Side-chain edits in an antibody Fv against a bacterial DUF4258 domain-containing protein

The target was a bacterial DUF4258 domain-containing protein: MKLPKNREKISWTKHSKRKMRQYQLSEKRVLRILRHPDRTEEGIAPGTTASMEITGTKKHPTEAWVMYLLLKKPKGIKIISAWRYPGRTPAGERPIIPEDTLEELEKLMKLDII

The starting Fv, numbered sequentially along each chain, was: VH: QVQLQESGPGLVKPSETLSLTCTVSGFLSPDDLFHWVRQAPGKGLEWLGVIAYSGRTIYNTPFTSRLTISVDTSKNQFSLKLSSVTAADTAVYYCARKVSVSKLHWGQGTLVTVSS VL: EIVLTQSPDFQSVTPKEKVTITCRASQSVMLFLHWYQQKPDQSPKLLIKHASFLQSGIPSRFSGSGSGTDFTLTINSLEAEDAATYYCQQAYSKLITFGQGTKLEIK

Folding the sequences together gives this model.
């Protein structure tokens, strides 16, 4: 995906920053995943998208996932969460999403009324 | 520890306004969501609506013309008003607060009877 | 509006048997489906969040499964204290809905 040149249009939730620290995922890494994903899944929750990069080794492949919203007014990207999965997610199956990220999504869907 | 307690009149006359308050012990968080749910005698749970800490609301579709939910953060209270009540509005009314991944907190419920 | 239909409406069950309750959504709710237990004269109690995540303090005989439109609550070995009404609830839509309830009684 083509990222905005102005980094002011990329926002990071508190939840995403916490998950990035937990899984040792840098901002550079997250943005690289968005630019050049190995896989993208839409509709994880209404309006949300998750992109993935294959990580690890050929013998022990793993995945790094980034979940985000595309904003319209103003145009931008909101990073909701990021995590690592210690295996591969088969084609056609949805990614296993951490429970604390599912909880955050549920709260955001209700807080969107603000 | 967070506790919720519903309060208000147990009897309301038809066509009048049902008014309830939920008092929350402890501190409110800007991320909190506060729900009203009711249960008619012998019936299932019916979600009425939700209010955010900021005061923004979502009401269940059948209640959009009659229901008002409000929050007073200075008193740790949120309230329900349901206008033009009928016998069909007789129910136990619960307030509930979403506080953690482990548990949703519910009040004990208060029975409101709509009768002449 | 997302309608949740539970099955059965009522079941009389012998202790130690396996009990299965289903919840079918009128459209996909993905994983945003929760299960509640309500004993007589008590407030509802959250058992399972997001289809399969057992809440703290809930006995391990309770489990949940499913995604999309079809969900199952299982009680692996029923105990007398499990006599209650069970509700599924979706949180996918901003308009929250509950299933109609499933009442379990002990034979």

All structures and binding effects below, however plausible, were computed rather than measured.

1. The edit VL Tyr92→Arg replaced a CDR-L3 ring that rested on target Pro46. The variant was predicted to bind about as well as the starting design, which remained the incumbent. Arginine also lay against Pro46, suggesting that its long aliphatic stem could stand in for the ring.

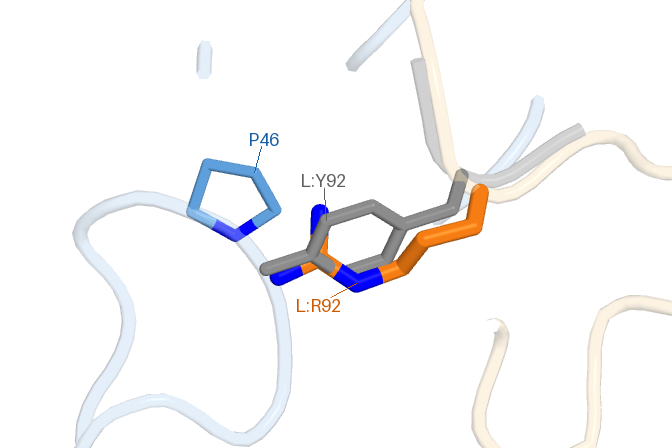
VL Tyr92→Arg is shown with the old side chain in gray, the new one in orange and target Pro46 in blue. Here and below, any dashes link polar atoms that lie close in one sampled model; the discussion ignores those that don't recur across predictions.

2. This trial paired VH Asp31→Tyr, at a CDR-H1 position then without a stable contact, with VL Phe53→Lys, at a CDR-L2 position packed against target Glu99. With both included, the binder was expected to fall far short of the incumbent, and neither was kept. The complex could not be modelled reliably, so no contacts were available to explain the loss or assign it to either edit.

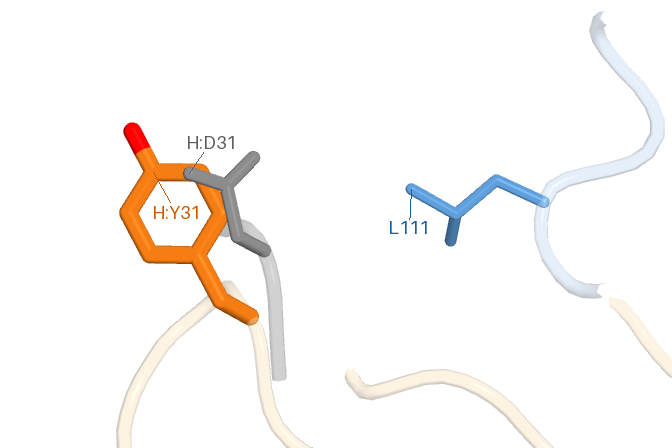
VH Asp31→Tyr is shown with target Leu111.

3. VL Met30→Ile altered a CDR-L1 residue lying on target loop residues Gly43 and Ile44. Predicted binding moved in neither direction, and methionine stayed. The shorter, branched isoleucine only grazed target Gly43, Ile44, Ala45 and Arg94, so close packing here probably contributed little.

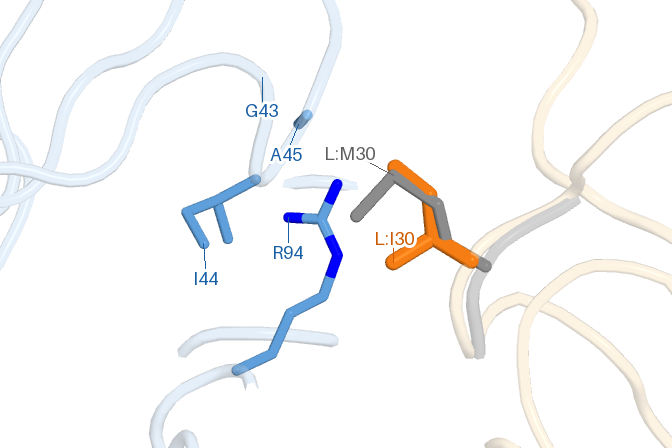
VL Met30→Ile is shown with target Gly43, Ile44, Ala45 and Arg94.

4. VL Ile96→Asp put an acid in CDR-L3 where a hydrophobic side chain had touched target Lys110. The variant was predicted to bind better and became the incumbent. Aspartate formed a salt bridge with Lys110, and VH Arg56 gained packing against target Asp112. The likely reason was charge pairing: isoleucine could touch the lysine but offered nothing to its positive tip.

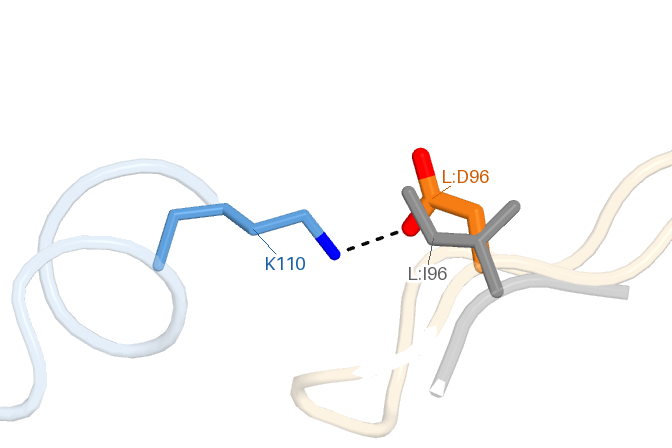
VL Ile96→Asp is shown with target Lys110.

5. VH Ser100→Asn, in CDR-H3, came with VL Lys94→Glu, in CDR-L3. The serine had brushed target Glu103, while the lysine had made a salt bridge to target Asp112 and a backbone hydrogen bond to target Lys110. With these edits the binder was expected to track the incumbent closely, and they were set aside. Asparagine packed against Glu103, and glutamate kept the backbone bond but lost the bridge. That bridge seemed dispensable, unless the two edits offset each other.

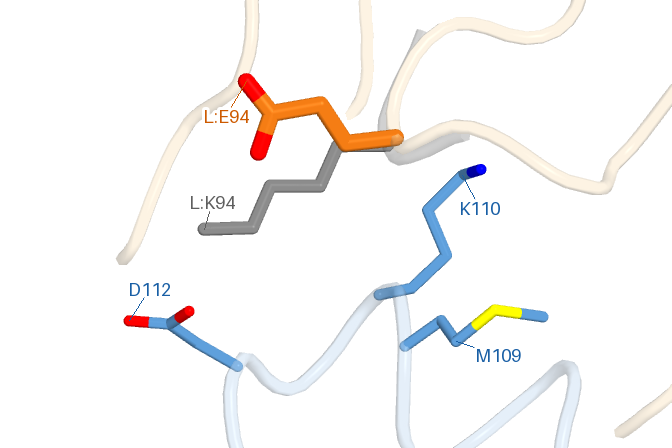
VL Lys94→Glu is shown with target Met109, Lys110 and Asp112.

6. VH Leu33→Ile and VL Tyr92→Phe changed residues resting on target Lys110 and Pro46, respectively. Computed binding showed no clear shift, and the incumbent stood. The CDR-H1 isoleucine reached target Lys107 and Leu111 as well as Lys110, and phenylalanine stayed on Pro46. Elsewhere VH Lys98 gained a salt bridge to target Glu103, while VH Arg56 lost its packing against target Asp112. The rearrangement apparently brought no net benefit.

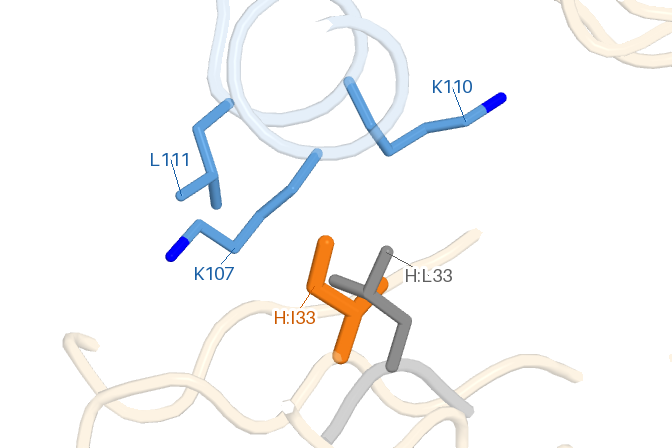
VH Leu33→Ile is shown with target Lys107, Lys110 and Leu111.

7. VH Asp31→Trp and VH Lys98→Arg each altered a salt bridge: the aspartate by now paired with target Lys107, and the CDR-H3 lysine with target Glu106. The variant was predicted to bind far worse and was dropped. Arginine preserved the Glu106 bridge, whereas tryptophan gave up Lys107 and lay on target Leu111. The lost charge pair was a plausible cause, although the bulkier arginine could also have contributed.

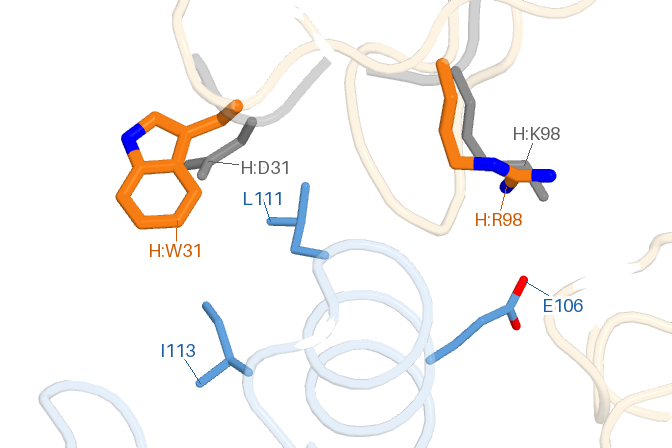
VH Asp31→Trp and VH Lys98→Arg are shown with target Glu106, Leu111 and Ile113, with the old binder superimposed on the new pose.

8. VL Leu95→Tyr enlarged a CDR-L3 residue that had no lasting contact with the target. With tyrosine included, the binder was expected to stay level with the incumbent, so leucine was retained. The ring only skimmed target Lys110, probably too lightly to matter.

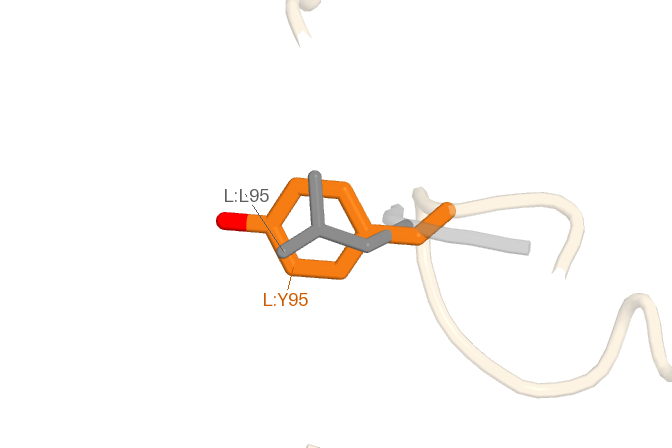
VL Leu95→Tyr is shown with no target residue near enough to be drawn.

9. VH Arg56→Lys, in CDR-H2, was combined with the framework edit VL Lys49→His. The arginine had packed against target Leu111 and Asp112 and formed a salt bridge with the latter; the lysine had paired with target Glu103. Predicted binding moved upward, and both edits entered the incumbent. VH Lys56 kept the Asp112 bridge, while VL His49 hydrogen-bonded to target Glu99 and packed against it and Glu103. VH Ser100 gained a hydrogen bond to Glu103, and VL His50 gained one to the backbone of target Leu102, though it lost its bond to Glu99 and VL Phe32 lost some packing. A better polar network along the acidic helix may have accounted for the gain, but neither edit was tested alone.

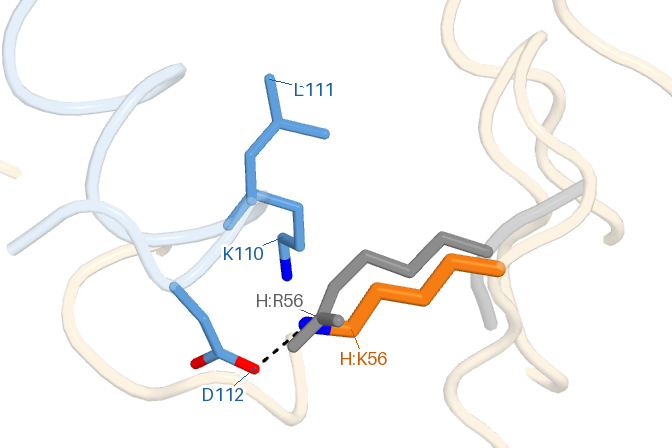
VH Arg56→Lys is shown with target Lys110, Leu111 and Asp112.

10. VL His49→Lys reverted the residue touching target Glu99 and Glu103, while VL Ala91→Val enlarged a CDR-L3 side chain against target Glu106. The variant was predicted to bind worse and was not kept. Lysine recovered its salt bridge to Glu103, but VH Ser100 and VH Val101 lost their hydrogen bonds to that glutamate. Valine still touched Glu106. Lysine may have competed with CDR-H3 for Glu103, consistent with trial 9, although crowding by valine could not be excluded.

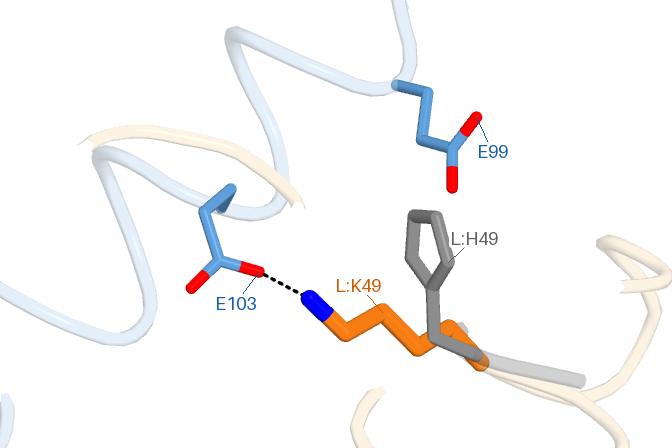
VL His49→Lys is shown with target Glu99 and Glu103.

11. VH Leu33→Ile and VL Leu31→Tyr replaced leucines lying on target Lys110 and Leu102, respectively. With both included, the binder was expected to outbind the incumbent, and it took over that role. Isoleucine again spanned target Lys107, Lys110 and Leu111. The CDR-L1 tyrosine packed against target Arg94, Ile97 and Leu102 and hydrogen-bonded to the backbone of target Arg94 and Pro95. Because the isoleucine had brought no gain alongside a different partner in trial 6, tyrosine was the likelier contributor, its ring preserving hydrophobic contact while extending a polar group toward the loop.

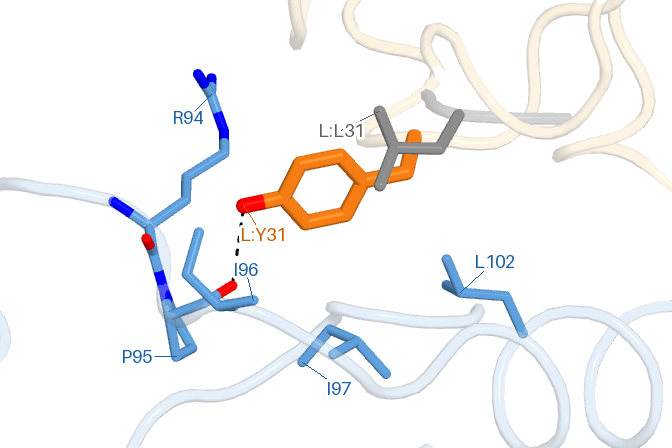
VL Leu31→Tyr is shown with target Arg94, Pro95, Ile96, Ile97 and Leu102.

12. VH Lys56→Trp and VH Val99→Trp introduced large rings where lysine had bridged to target Asp112 and the CDR-H3 valine had scarcely reached target Lys107. Predicted binding moved sharply downward, and both edits were discarded. VH Trp56 lay on target Leu111 and Asp112 and hydrogen-bonded to the backbone of target Lys110, while VH Trp99 remained marginal to Lys107. The lost salt bridge, poorly accommodated bulk, or both could have been responsible.

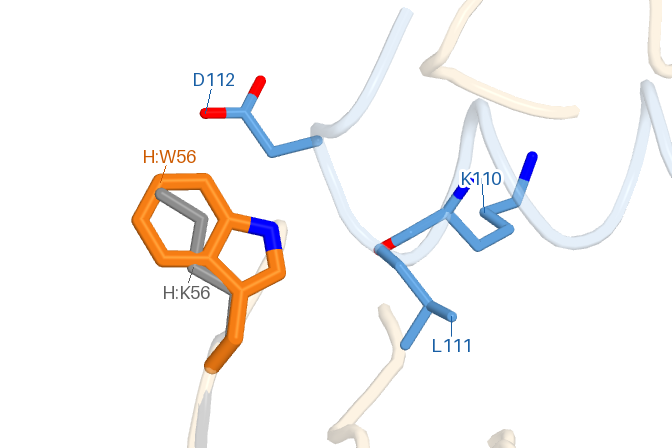
VH Lys56→Trp is shown with target Lys110, Leu111 and Asp112.

13. VH Ser100→Thr added a methyl group to a residue that touched and hydrogen-bonded to target Glu103. The variant was predicted to bind about as well, and serine stayed. Threonine kept both interactions, presumably because it also carries a hydroxyl. Some packing by VH Ile33, Val50 and Val101 lapsed without evident cost.

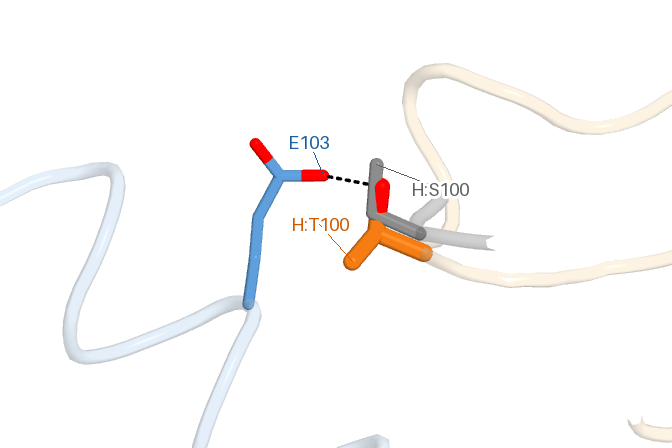
VH Ser100→Thr is shown with target Glu103.

14. VL Phe53→Tyr modified the ring on target Glu99, and VL Lys94→Gln replaced the residue bonded to target Lys110 and Asp112. Carrying both, the binder was expected to underperform the incumbent by a wide margin, and it was rejected. Tyrosine packed against target Glu99 and Leu102 and hydrogen-bonded to the backbone of target Ile97. Glutamine kept the backbone bond to Lys110 but lost the Asp112 bridge, and VL Ser67 lost a hydrogen bond to target Arg94. Since losing that bridge had been tolerated in trial 5, the tyrosine was suspect, but the contacts did not explain so large a decline.

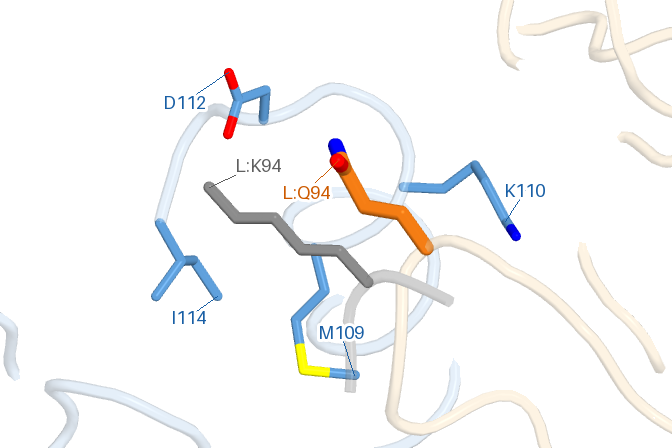
VL Lys94→Gln is shown with target Met109, Lys110, Asp112 and Ile114.

15. VH Asp31→Trp and VH Ser100→Asn replaced the salt-bridge partner of target Lys107 and a hydrogen-bond partner of target Glu103. Computed binding fell steeply, and the incumbent stood. Tryptophan again settled on target Leu111, asparagine touched Glu103 without bonding to it, and VH Val50 and Ile58 lost contact with target Lys110. Asparagine had been tolerated in trial 5, whereas this tryptophan also featured in the loss of trial 7, making replacement of VH Asp31 the likelier cause.

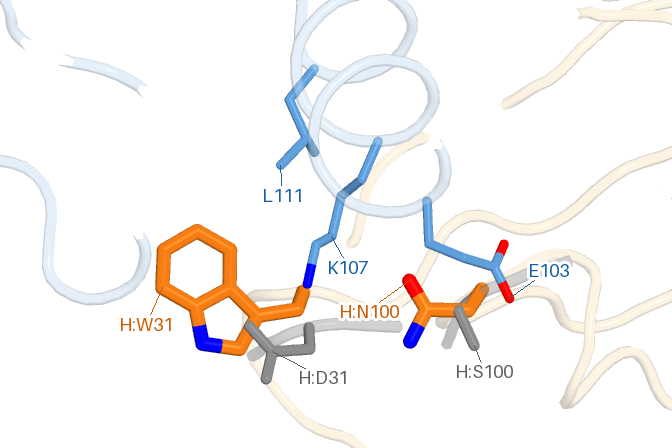
VH Ser100→Asn and VH Asp31→Trp are shown with target Glu103, Lys107 and Leu111.

16. VH Ser100→Asp changed the same partner of target Glu103, and VL Met30→Gly removed a side chain then resting on target Ile44 and Arg94. The variant was predicted to bind about as well as the incumbent and was not adopted. Aspartate sat against Glu103 despite their like charges, and glycine hardly reached Arg94, which gained a hydrogen bond from VL Ser28. Both positions appeared permissive, although new contacts nearby may have masked a cost.

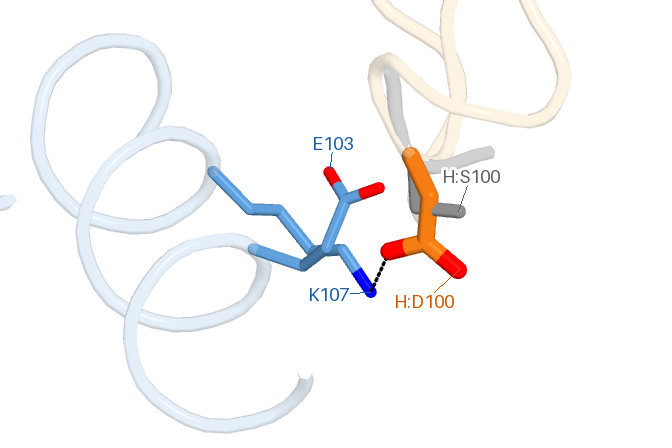
VH Ser100→Asp is shown with target Glu103 and Lys107.

17. VL Phe32→Leu, in CDR-L1, accompanied VL His50→Trp, in CDR-L2. The phenylalanine had covered target Ala45, Leu102, Leu105, Glu106 and Met109. The histidine had packed against target Leu102 and Glu103 and hydrogen-bonded to Glu106 and the Leu102 backbone. With both edits, the binder was expected to trail far behind the incumbent, and neither was kept. Leucine reached only Leu102. Tryptophan added contact with target Glu99 and kept the Glu106 bond but lost the backbone bond, and VH Asp31 lost its bridge to target Lys107. Uncovering the hydrophobic patch probably mattered, though the effects of the edits could not be separated.

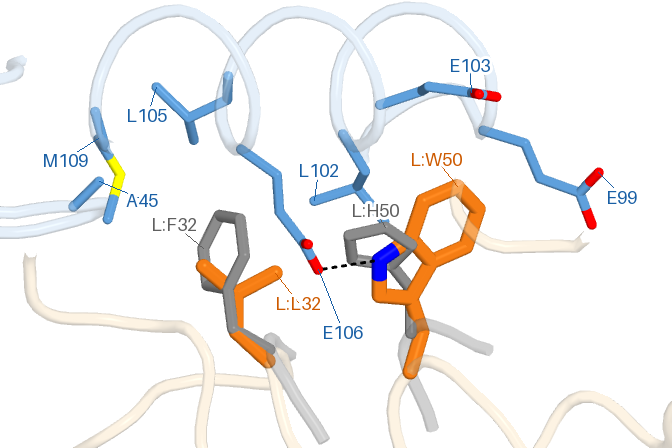
VL Phe32→Leu and VL His50→Trp are shown with target Ala45, Glu99, Leu102, Glu103, Leu105, Glu106 and Met109.

18. VH Ile58→Gln placed a polar side chain where CDR-H2 had packed against target Lys110. Predicted binding was essentially unmoved, and isoleucine stayed. Glutamine made only glancing contact with target Lys110 and Asp112, and VH Val50 also drew away from Lys110, suggesting that this packing was secondary.

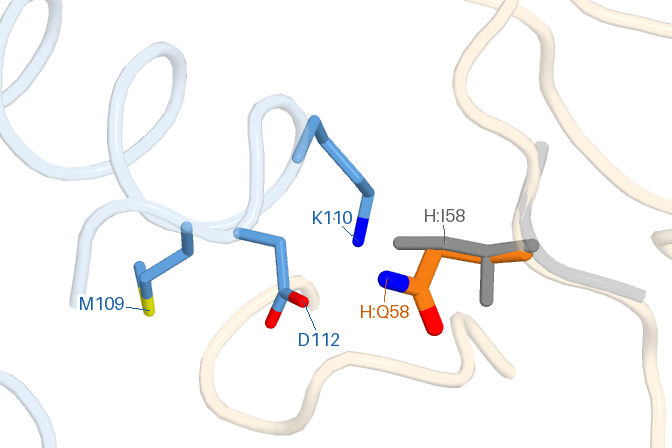
VH Ile58→Gln is shown with target Met109, Lys110 and Asp112.

The best design overall was the incumbent from trial 11, which was predicted to bind far better than the start. It carried VH Leu33→Ile, VH Arg56→Lys, VL Leu31→Tyr, VL Lys49→His and VL Ile96→Asp.

Its sequence was: VH: QVQLQESGPGLVKPSETLSLTCTVSGFLSPDDIFHWVRQAPGKGLEWLGVIAYSGKTIYNTPFTSRLTISVDTSKNQFSLKLSSVTAADTAVYYCARKVSVSKLHWGQGTLVTVSS VL: EIVLTQSPDFQSVTPKEKVTITCRASQSVMYFLHWYQQKPDQSPKLLIHHASFLQSGIPSRFSGSGSGTDFTLTINSLEAEDAATYYCQQAYSKLDTFGQGTKLEIK

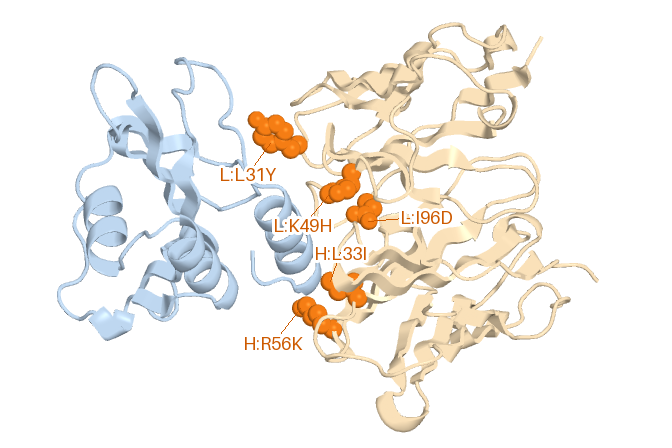
The whole final complex is shown with the target in pale blue, the binder in pale orange and the side chains that differ from the start as orange spheres.

The predictions favored a binder that matched the charges along the target's helical stretch from Glu99 to Leu111 and the loop beyond it. The clearest case was an acid at VL position 96 opposite target Lys110, the only gain traced to a single edit. The favored design also set VH Asp31 against target Lys107, VH Lys98 against target Glu106 and VH Lys56 against target Asp112. Around target Glu103, the preference appeared to be for hydrogen bonds from CDR-H3, with histidine rather than lysine nearby at VL position 49.

Around target Leu102, the predictions favored rings: VL Phe32 over the patch that included target Leu105 and Met109, VL Tyr31 reaching the adjacent loop backbone, and a compact, hydrogen-bonding VL His50. VL positions 30, 92 and 95 and VH positions 58 and 100 tolerated substitution with little predicted effect.

The changes to avoid were all inferred from paired edits. The predictions disfavored variants with a large aromatic in place of VH Asp31, tryptophans at VH positions 56 and 99, lysine or tyrosine in place of VL Phe53, VL Lys49 together with VL Val91, or VL Leu32 together with VL Trp50.